# Design review: a minibinder against a protein-disulfide isomerase

The binder covers a patch on a protein-disulfide isomerase from the FCB group of bacteria, centred on a tryptophan-bearing loop and the small, mostly nonpolar residues of the helix that follows. A lysine-rich helix borders one side, and the other offers tyrosine and isoleucine side chains among exposed backbone groups.

Target sequence: MKKWILLIVFLTISISAADDADKGTLTSIGQPVPEFSVVCIDDEECNIKQLRGKVVLINFFATWCAPCMAEMPELEKRIWRRYKNEDFVVISIGREHTTKQLKKFNKKKKFSFPIAADPDRKIYSLFAGQYIPRNYLIDKHGRIIYQSIGFDQDEFGVLIKTIENELK

Starting binder sequence: MKKKPVPVFFPVPKGITKEEFEEQLDFMEKYILSSPKGYSLEKLFKDVEELHEDNDDDDFEPVYAYIEIEVEEE

Here is the predicted structure of the unmutated complex.
């Protein structure tokens, strides 16, 4: 039985303000978003270049990721349902999942934002080497203006305010 | 409010690194502790049960860990 005890938790809390580069982030604020195409669970291909003129939230997750599963209902309620009728789109990308796996997952969960598969980790690897959830906010010109690792309520509030500012 | 460690079995992909699993626990704990209305034991148990339902094939194994939550003081 593995025991992930309190020492690990206290240590990680102490370094929670550590440099994001040390956590495998490959991208920088201000850079052009890496170009990619994904297959969404409706079997349509989505190409990031076709989303110029819109603010894009790219979310990386996996179905086994507890903090990702805590985040996705809040992403649905507080972001997608609020801004989906504006020049705004969400793409949640399942790292190392097939389209078939994500269809089964979402038949149960019923999230309404776009969900896409990254079965070979190829898309995720353009942005990062490890850790999920990850969020990237892309402005209407295709540049990264916000990026985050993990999930907490304060950082999620910053993300929402950044979206609102870009949509004004 | 008091912090209390709660033992939980998480489904994880076989071959997950220790570092990635530990970071997942840290992210989950930060979410729980940052929630302004709190995060109940009932919600934690339900959320973990859904994780097992969604990740129930041979590619996953249960891993035991402690998660700190805030509870009301008596």
């Amino acid at each position: 039985m593995k025991k992930w005890i309190l020492l690990i938790v206290f240590l990680t809390i102490s370094i929670s303000a550590a440099d994001d580069a040390d956590k495998g982030t490959l991208t920088s604020i201000g850079q052009p978003v890496p170009e990619f195409s994904v297959v969404c669970i409706d079997d349509e291909e989505c190409n990031i270049k076709q989303l110029r003129g819109k603010v894009v939230l790219i979310n990386f997750f996996a179905t086994w990721c507890a903090p990702c599963m805590a985040e996705m209902p809040e992403l649905e309620k507080r972001i997608w349902r609020r801004y989906k009728n504006e020049d705004f789109v969400v793409i949640s990308i399942g790292r190392e999942h097939t389209t078939k796996q994500l269809k089964k997952f979402n038949k149960k969960k019923k999230f309404s934002f776009p969900i896409a598969a990254d079965p070979d980790r190829k898309i995720y690897s353009l942005f990062a080497g490890q850790y999920i959830p990850r969020n990237y906010l892309i402005d209407k010109h295709g540049r990264i203006i916000y990026q985050s690792i993990g999930f907490d309520q304060d950082e999620f509030g910053v993300l929402i305010k950044t979206i609102e500012n870009e949509l004004k | 409010m008091k912090k209390k460690p709660v033992p939980v079995f998480f489904p994880v992909p076989k071959g997950i690194t220790k570092e990635e699993f530990e970071e997942q626990l840290d992210f989950m704990e930060k979410y729980i502790l940052s929630s302004p209305k709190g995060y109940s034991l009932e919600k934690l148990f339900k959320d973990v049960e859904e994780l097992h339902e969604d990740n129930d094939d041979d590619d996953f194994e249960p891993v035991y860990a402690y998660i700190e939550i805030e509870v009301e003081e008596e």

The starting binder's first helix runs past target Trp64, Pro67, Tyr131 and Ile149, while its second lies against target Trp64, Met69, Lys108 and Lys109. All structures and outcomes described here are model predictions, not experimental results. Each variant is built on and compared with the current lead, the best design so far, and every edit is to the binder.

## Glu22Gln and Ala65Ile

The variant combining Glu22Gln in the first helix with Ala65Ile in the second strand is predicted to bind much more weakly than the starting design. Neither original residue touches the target steadily, yet the variant has no reliable placement. The contacts do not explain this, though a disturbed binder fold is possible.

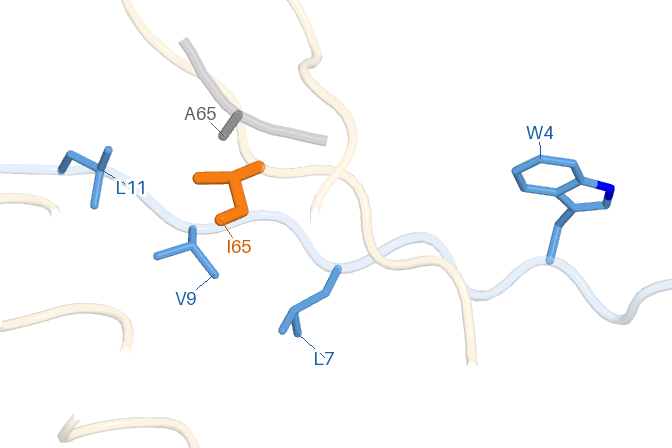
Ala65Ile is shown with the old side chain in gray, the new one in orange, and target Trp4, Leu7, Val9 and Leu11 in blue. The close-ups each come from a single predicted structure, whose polar contacts are dashed; the discussion ignores those that don't recur across predictions.

## Ala65Gln

With Ala65Gln alone, predicted binding is weaker. Glutamine, like alanine, makes no lasting target contact. Both variants that enlarge this strand residue lose ground, so the binder's own structure may prefer a small side chain here.

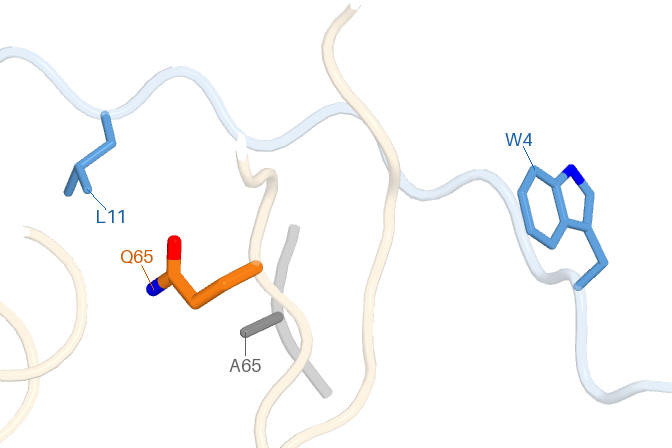
Ala65Gln is shown with target Trp4 and Leu11.

## Glu50Arg and Leu51Ile

Placing Glu50Arg and Leu51Ile in the second helix makes the modelled interaction weaker. Binder Glu50 forms a salt bridge with target Lys109, which the like-charged arginine only grazes. Isoleucine keeps leucine's contacts with target Trp64, Ala66 and Met69, although the binder shifts. The lost charge pair is a plausible cause, but isoleucine's branching near the backbone could also contribute.

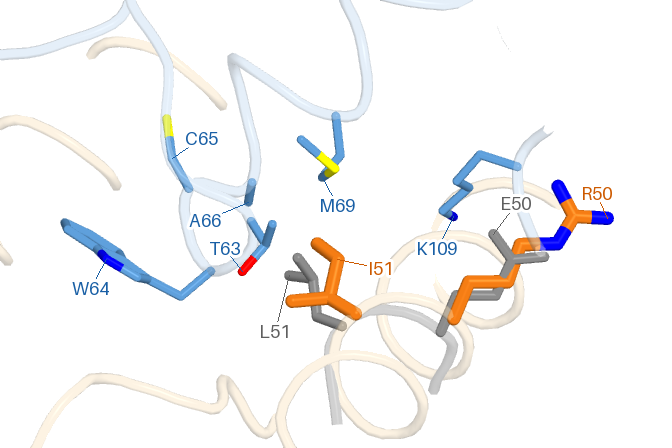
Leu51Ile and Glu50Arg appear with target Trp64, Ala66, Met69 and Lys109.

## Gln24Asn

Gln24Asn, in the first helix, is predicted to bind more tightly. Glutamine rests against target Trp64 and Ile132 and hydrogen-bonds to the Ile132 backbone. Asparagine, one methylene shorter, keeps that bond while lying against target Trp64, Cys65 and Pro67.

The binder moves, and its Glu20 trades contact with target Trp64 for a hydrogen bond to the backbone of target Tyr131. The shorter amide may let the helix settle more snugly on the central patch. This variant becomes the current lead, and Asn24 is carried forward.

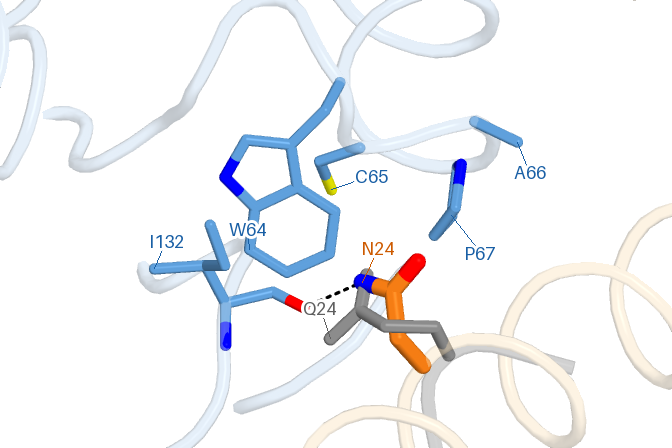
Gln24Asn is shown among target Trp64, Cys65, Pro67 and Ile132.

## Glu23Asn

Predicted binding is far weaker with Glu23Asn in the first helix. In the current lead, binder Glu23 pairs with target Lys23 and leans on target Tyr131, whereas the variant finds no dependable binding position. A shorter, neutral side chain cannot form that salt bridge, which may matter while the rest of the helix is unchanged.

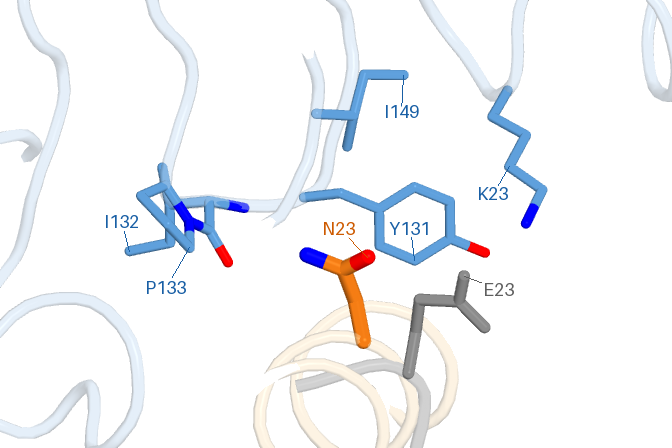
Glu23Asn is overlaid on the earlier pose, with target Lys23, Tyr131, Ile132 and Ile149.

## Glu20Lys and Leu51Met

The modelled interaction gets much weaker when Glu20Lys and Leu51Met are combined, and the binder's placement becomes uncertain. Binder Glu20 forms a salt bridge with target Arg95, so lysine would bring like charges together. Methionine puts a more flexible chain where leucine meets target Trp64, Ala66 and Met69. Either edit could be responsible.

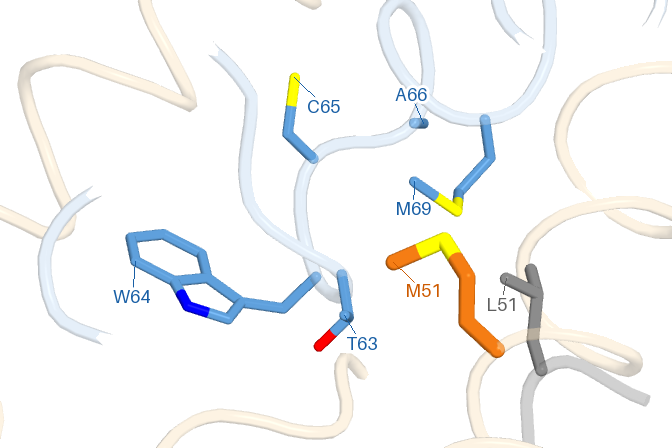
Leu51Met is shown with target Trp64, Ala66 and Met69.

## Glu23Leu and Glu53Asp

Together, Glu23Leu and Glu53Asp give much weaker predicted binding, with no well-defined complex. Leucine cannot replace the salt bridge from binder Glu23 to target Lys23. In the second helix, aspartate keeps the charge that pairs with target Lys108 but has less reach. The variant may therefore loosen both flanks at once.

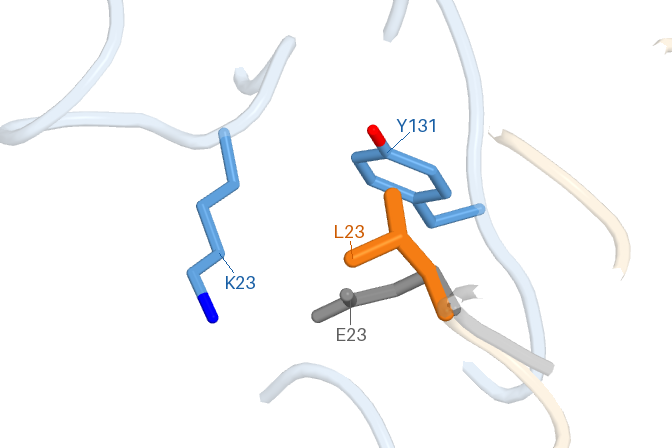
Glu23Leu is overlaid on the earlier pose beside target Lys23 and Tyr131.

## Pro13Val and Ser34Ile

A variant carrying Pro13Val and Ser34Ile is predicted to bind far more weakly and cannot be placed reliably. Binder Pro13, in the first strand, sits against target Trp64, while binder Ser34, in the first helix, only brushes target Asp152 and Gln153. Losing proline's rigid ring could be costly, as could adding a nonpolar group at a polar edge.

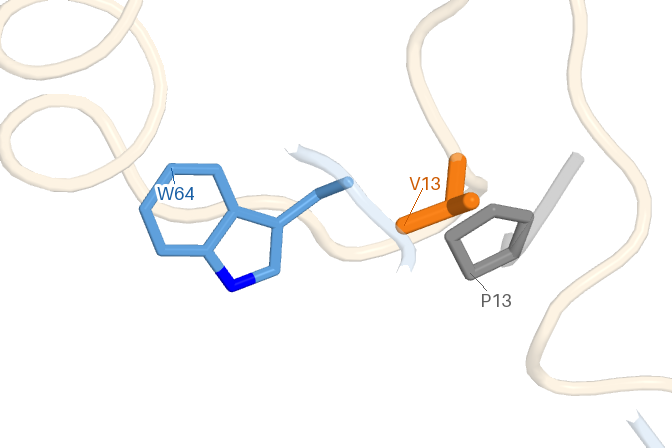
Pro13Val is shown with target Trp64.

## Glu50Pro and Asp54Ala

Glu50Pro with Asp54Ala makes the modelled interaction much weaker and leaves the binding position unresolved. Both original acids pair with target Lys109, and binder Asp54 also reaches target Lys108 and Phe105. The edits remove these charges, and proline may also distort the second helix because it lacks a backbone amide hydrogen.

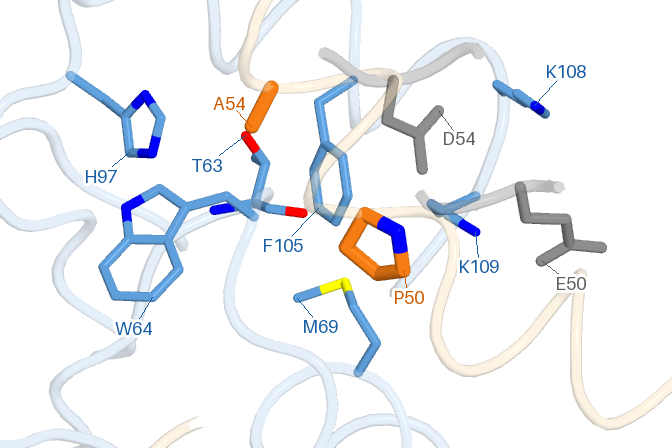
Asp54Ala and Glu50Pro are overlaid on the earlier pose, with target Phe105, Lys108 and Lys109.

## Pro13Ile and Glu19Trp

Predicted binding is much weaker for Pro13Ile paired with Glu19Trp, and no trustworthy arrangement emerges. Binder Glu19, in the first helix, only skims target Tyr131, whereas binder Pro13 helps surround target Trp64. Both variants lacking this proline fare poorly, which suggests that it matters, although neither isolates it.

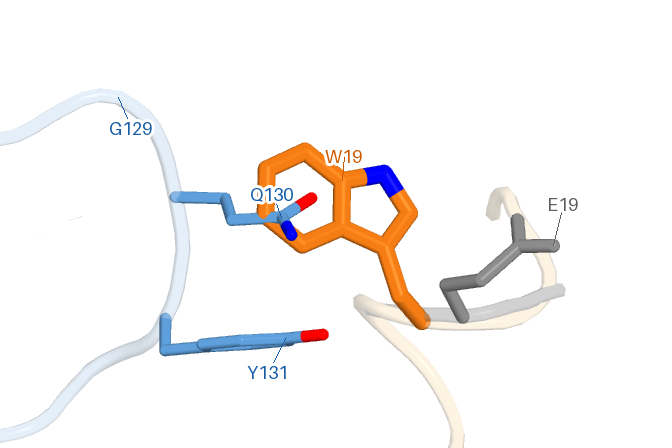
Glu19Trp is overlaid on the earlier pose near target Gly129, Gln130 and Tyr131.

## Leu51Phe

On its own, Leu51Phe is predicted to bind far more weakly. Leucine fits against target Trp64, Ala66 and Met69, but with phenylalanine the binder has no convincing position. Nonpolar character alone appears insufficient, and the broad, rigid ring is probably too large for this space.

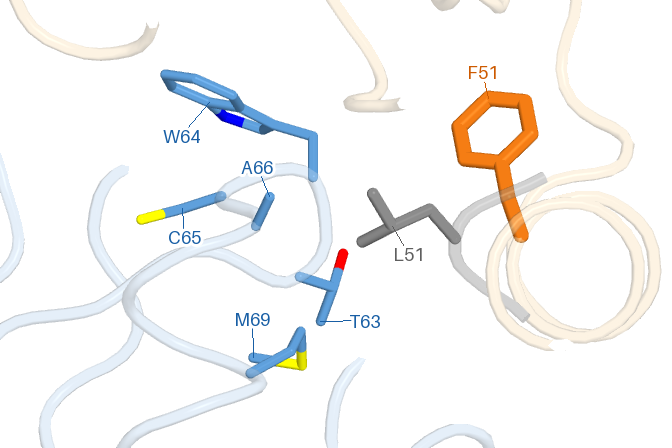
Leu51Phe is overlaid on the earlier pose, with target Trp64, Ala66 and Met69.

## Glu23Asn and Phe27Met

With Glu23Asn and Phe27Met, a turn apart in the first helix, the modelled interaction gets stronger. Binder Asn23 gives up the salt bridge to target Lys23, hydrogen-bonds to target Gln130 and stays against Tyr131. Methionine keeps phenylalanine's contacts with target Tyr131 and Ile149 but drops those with Pro67, Ile132 and Gly150.

Elsewhere, binder Glu20 gains a salt bridge to target Arg121 and loses its bond to the Tyr131 backbone. Binder Lys30 now hydrogen-bonds to the backbone of target Ile149 and touches Asp152, while binder Asn24 leaves target Cys65 and Pro67.

Glu23Asn alone is strongly unfavorable on the same background, so its effect depends on its neighbour. Flexible methionine may let the helix reach different polar partners, but Phe27Met is not tested alone. Both edits join Asn24 in the current lead.

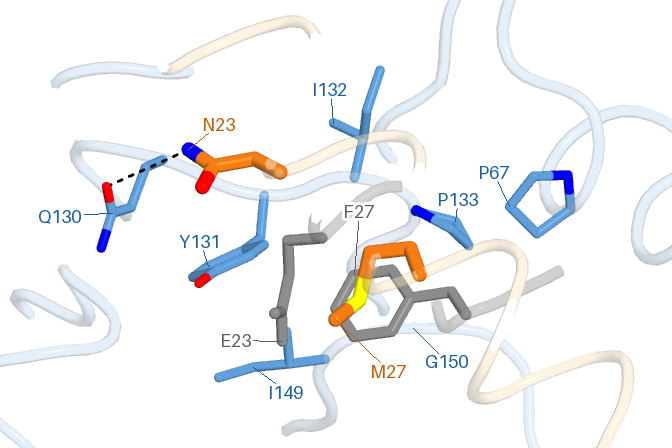
Phe27Met and Glu23Asn appear with target Pro67, Gln130, Tyr131 and Ile149.

## Asn55Val

Asn55Val, in the loop after the second helix, weakens predicted binding. Asparagine hydrogen-bonds to the side chain and backbone of target Thr63 and rests against Thr63 and Trp64. Valine retains only the Trp64 contact. A new hydrogen bond from binder Asp59 to target Gln101 apparently does not make up for the missing amide.

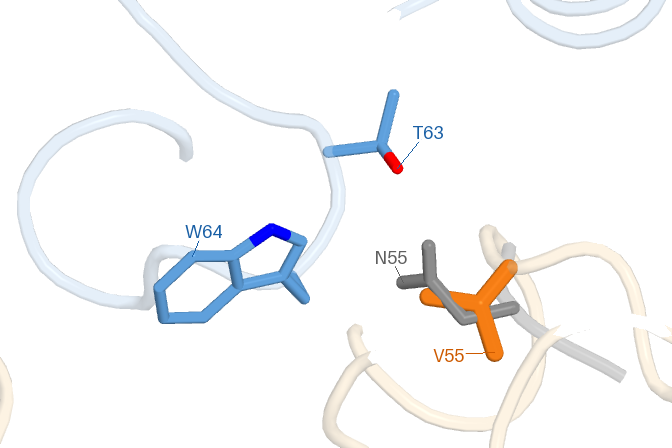
Asn55Val is shown beside target Thr63 and Trp64.

## Phe10Asn and Asp59Glu

The pair Phe10Asn and Asp59Glu is predicted to bind much more weakly. Binder Phe10, in the first strand, has no stable target contact in the current lead, and asparagine adds a hydrogen bond to the backbone of target Trp64. Either acid at loop position 59 only grazes target Gln101.

The binder shifts, gaining contacts from its Asp26 to target Tyr131 and from its Leu44 to target Ala66 and Ala70. However, binder Ile16 and Leu51 both leave target Trp64, and Leu51 also leaves Ala66. The new contacts seem a poor exchange for that central packing, which Phe10 may support from within the binder.

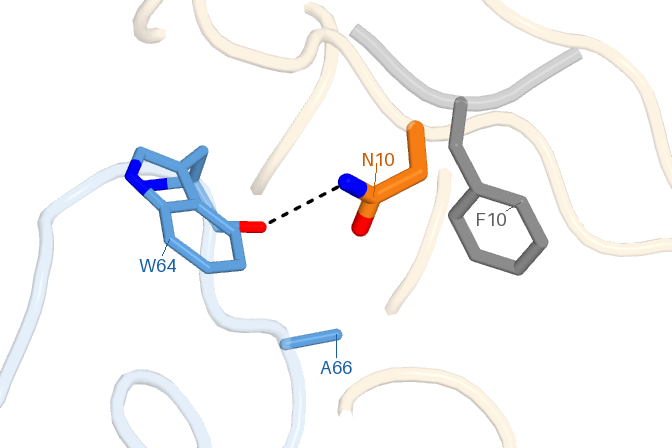
Phe10Asn is shown with target Trp64 and Ala66.

## Phe60Tyr

Predicted binding is essentially unchanged by Phe60Tyr in the second strand. Either ring lies against target Trp64, and the added hydroxyl appears to be tolerated without finding a target partner. The current lead keeps Phe60.

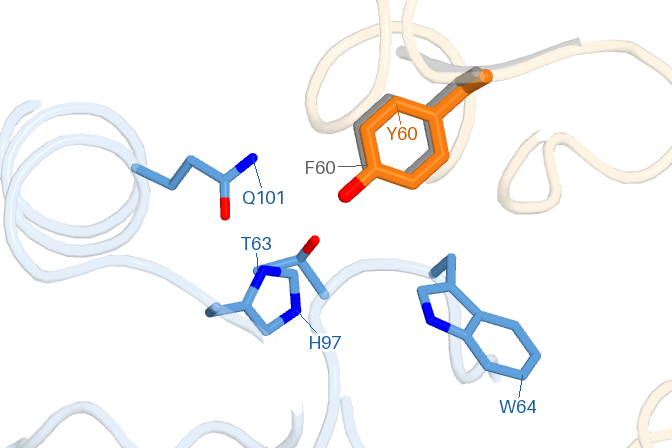
Phe60Tyr appears with target Thr63, Trp64, His97 and Gln101.

## Leu51Arg and Asp56Glu

Combining Leu51Arg with Asp56Glu makes the modelled interaction far weaker. Arginine still touches target Trp64, Ala66 and Met69, and the longer loop acid still pairs with target Lys104. The binder moves, however, separating its Tyr31 from target Pro67 and its Pro36 from target Gln153. Fitting a long, charged side chain into a nonpolar site may drive this, though the edits are not separated.

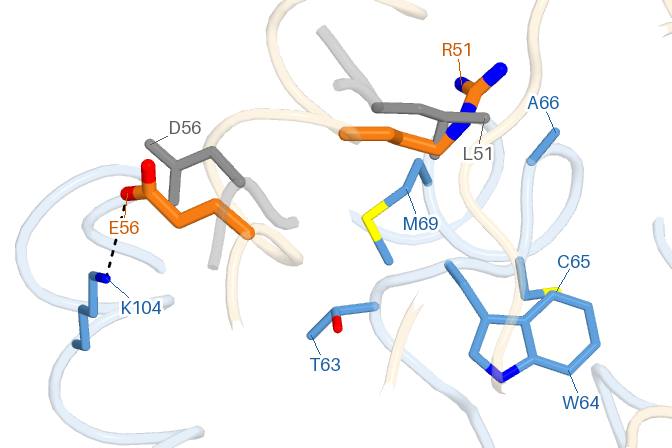
Leu51Arg and Asp56Glu are shown with target Trp64, Ala66, Met69 and Lys104.

## Asn24Tyr and Leu51Ser

For Asn24Tyr with Leu51Ser, predicted binding is much weaker. Tyrosine keeps asparagine's contact with target Trp64, adds Cys65 and hydrogen-bonds to the target backbone at Trp64 and Ala66. Serine also bonds to the Trp64 backbone but loses leucine's contact with Ala66.

As the binder repositions, its His52 meets target Trp64 and its Ile16 leaves that residue. Binder Asp54 loses its salt bridge to target Lys109, and binder Asn55 its bond to the target Thr63 backbone. The added hydrogen bonds apparently cannot offset the disrupted fit.

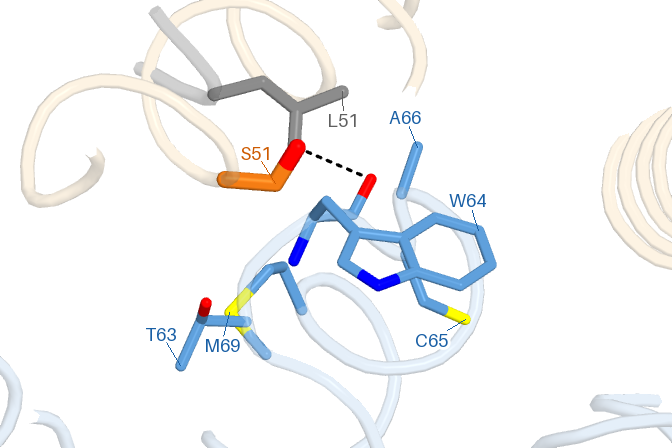
Leu51Ser is shown with target Thr63, Trp64, Ala66 and Met69.

## Leu51Glu and Asp54Asn

The variant with Leu51Glu and Asp54Asn is predicted to bind far more weakly. Glutamate leaves leucine's nonpolar site and only skims target Phe105, Lys108 and Lys109. Asparagine gives up aspartate's hold on target Phe105 and Lys109 for glancing contact with Lys104 and Lys108.

In the shifted complex, binder Asp26 bonds to target Tyr131, but binder Ile16, Met28 and Tyr31 lose target Trp64, Ala66 and Pro67, respectively. The cost of burying an acid and the lost salt bridge may both contribute.

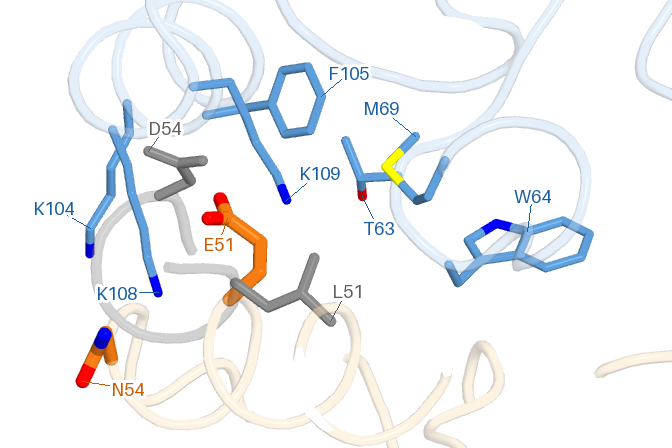
Leu51Glu and Asp54Asn appear with target Trp64, Met69, Phe105, Lys108 and Lys109.

## Final design: Glu23Asn, Gln24Asn and Phe27Met

The best design overall carries Glu23Asn, Gln24Asn and Phe27Met, all in the first helix. It is predicted to bind much more tightly than the starting design, and its interface is modelled with confidence.

Final binder sequence: MKKKPVPVFFPVPKGITKEEFENNLDMMEKYILSSPKGYSLEKLFKDVEELHEDNDDDDFEPVYAYIEIEVEEE

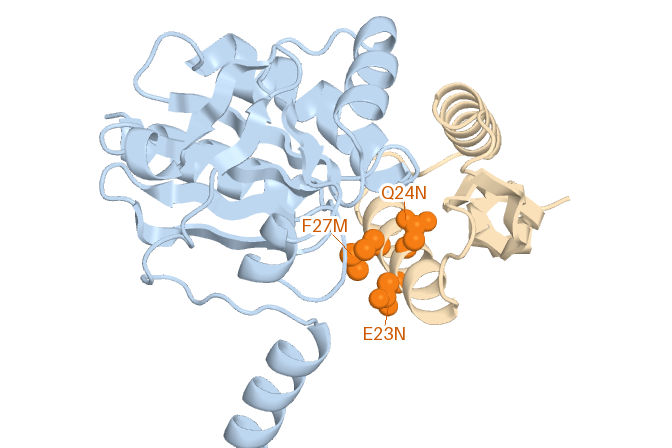
The whole final complex shows the target in pale blue and the binder in pale orange, with side chains that differ from the start as orange spheres.

## What this target wants from a binder

The predictions favor close packing around target Trp64, supplied by binder Pro13, Ile16, Glu20, Asn24, Leu51, Asn55 and a ring at position 60, where phenylalanine and tyrosine perform alike. Leucine is preferred at binder position 51: every variant replacing it loses ground, although only phenylalanine is tested alone. Small amides suit binder position 24 and also position 55, which hydrogen-bonds to target Thr63.

Along the first helix, the favored arrangement has binder Asn23 and Met27 together, facing target Gln130, Tyr131 and Ile149. Binder Met28 and Tyr31 cover the area around target Pro67, while binder Lys30 and Ser34 bond to exposed target backbone. Acids suit the basic flanks, with binder Glu20 facing target Arg95 and Arg121, binder Glu50 and Asp54 facing target Lys109, and binder Asp56 facing target Lys104.

The predictions argue against using Asn23 while keeping Phe27, enlarging binder Ala65, or trading central packing for extra hydrogen bonds. On the less direct evidence of paired edits, they also discourage replacing binder Pro13 or Phe10, and removing or reversing the negative charges at binder positions 20, 50 and 54.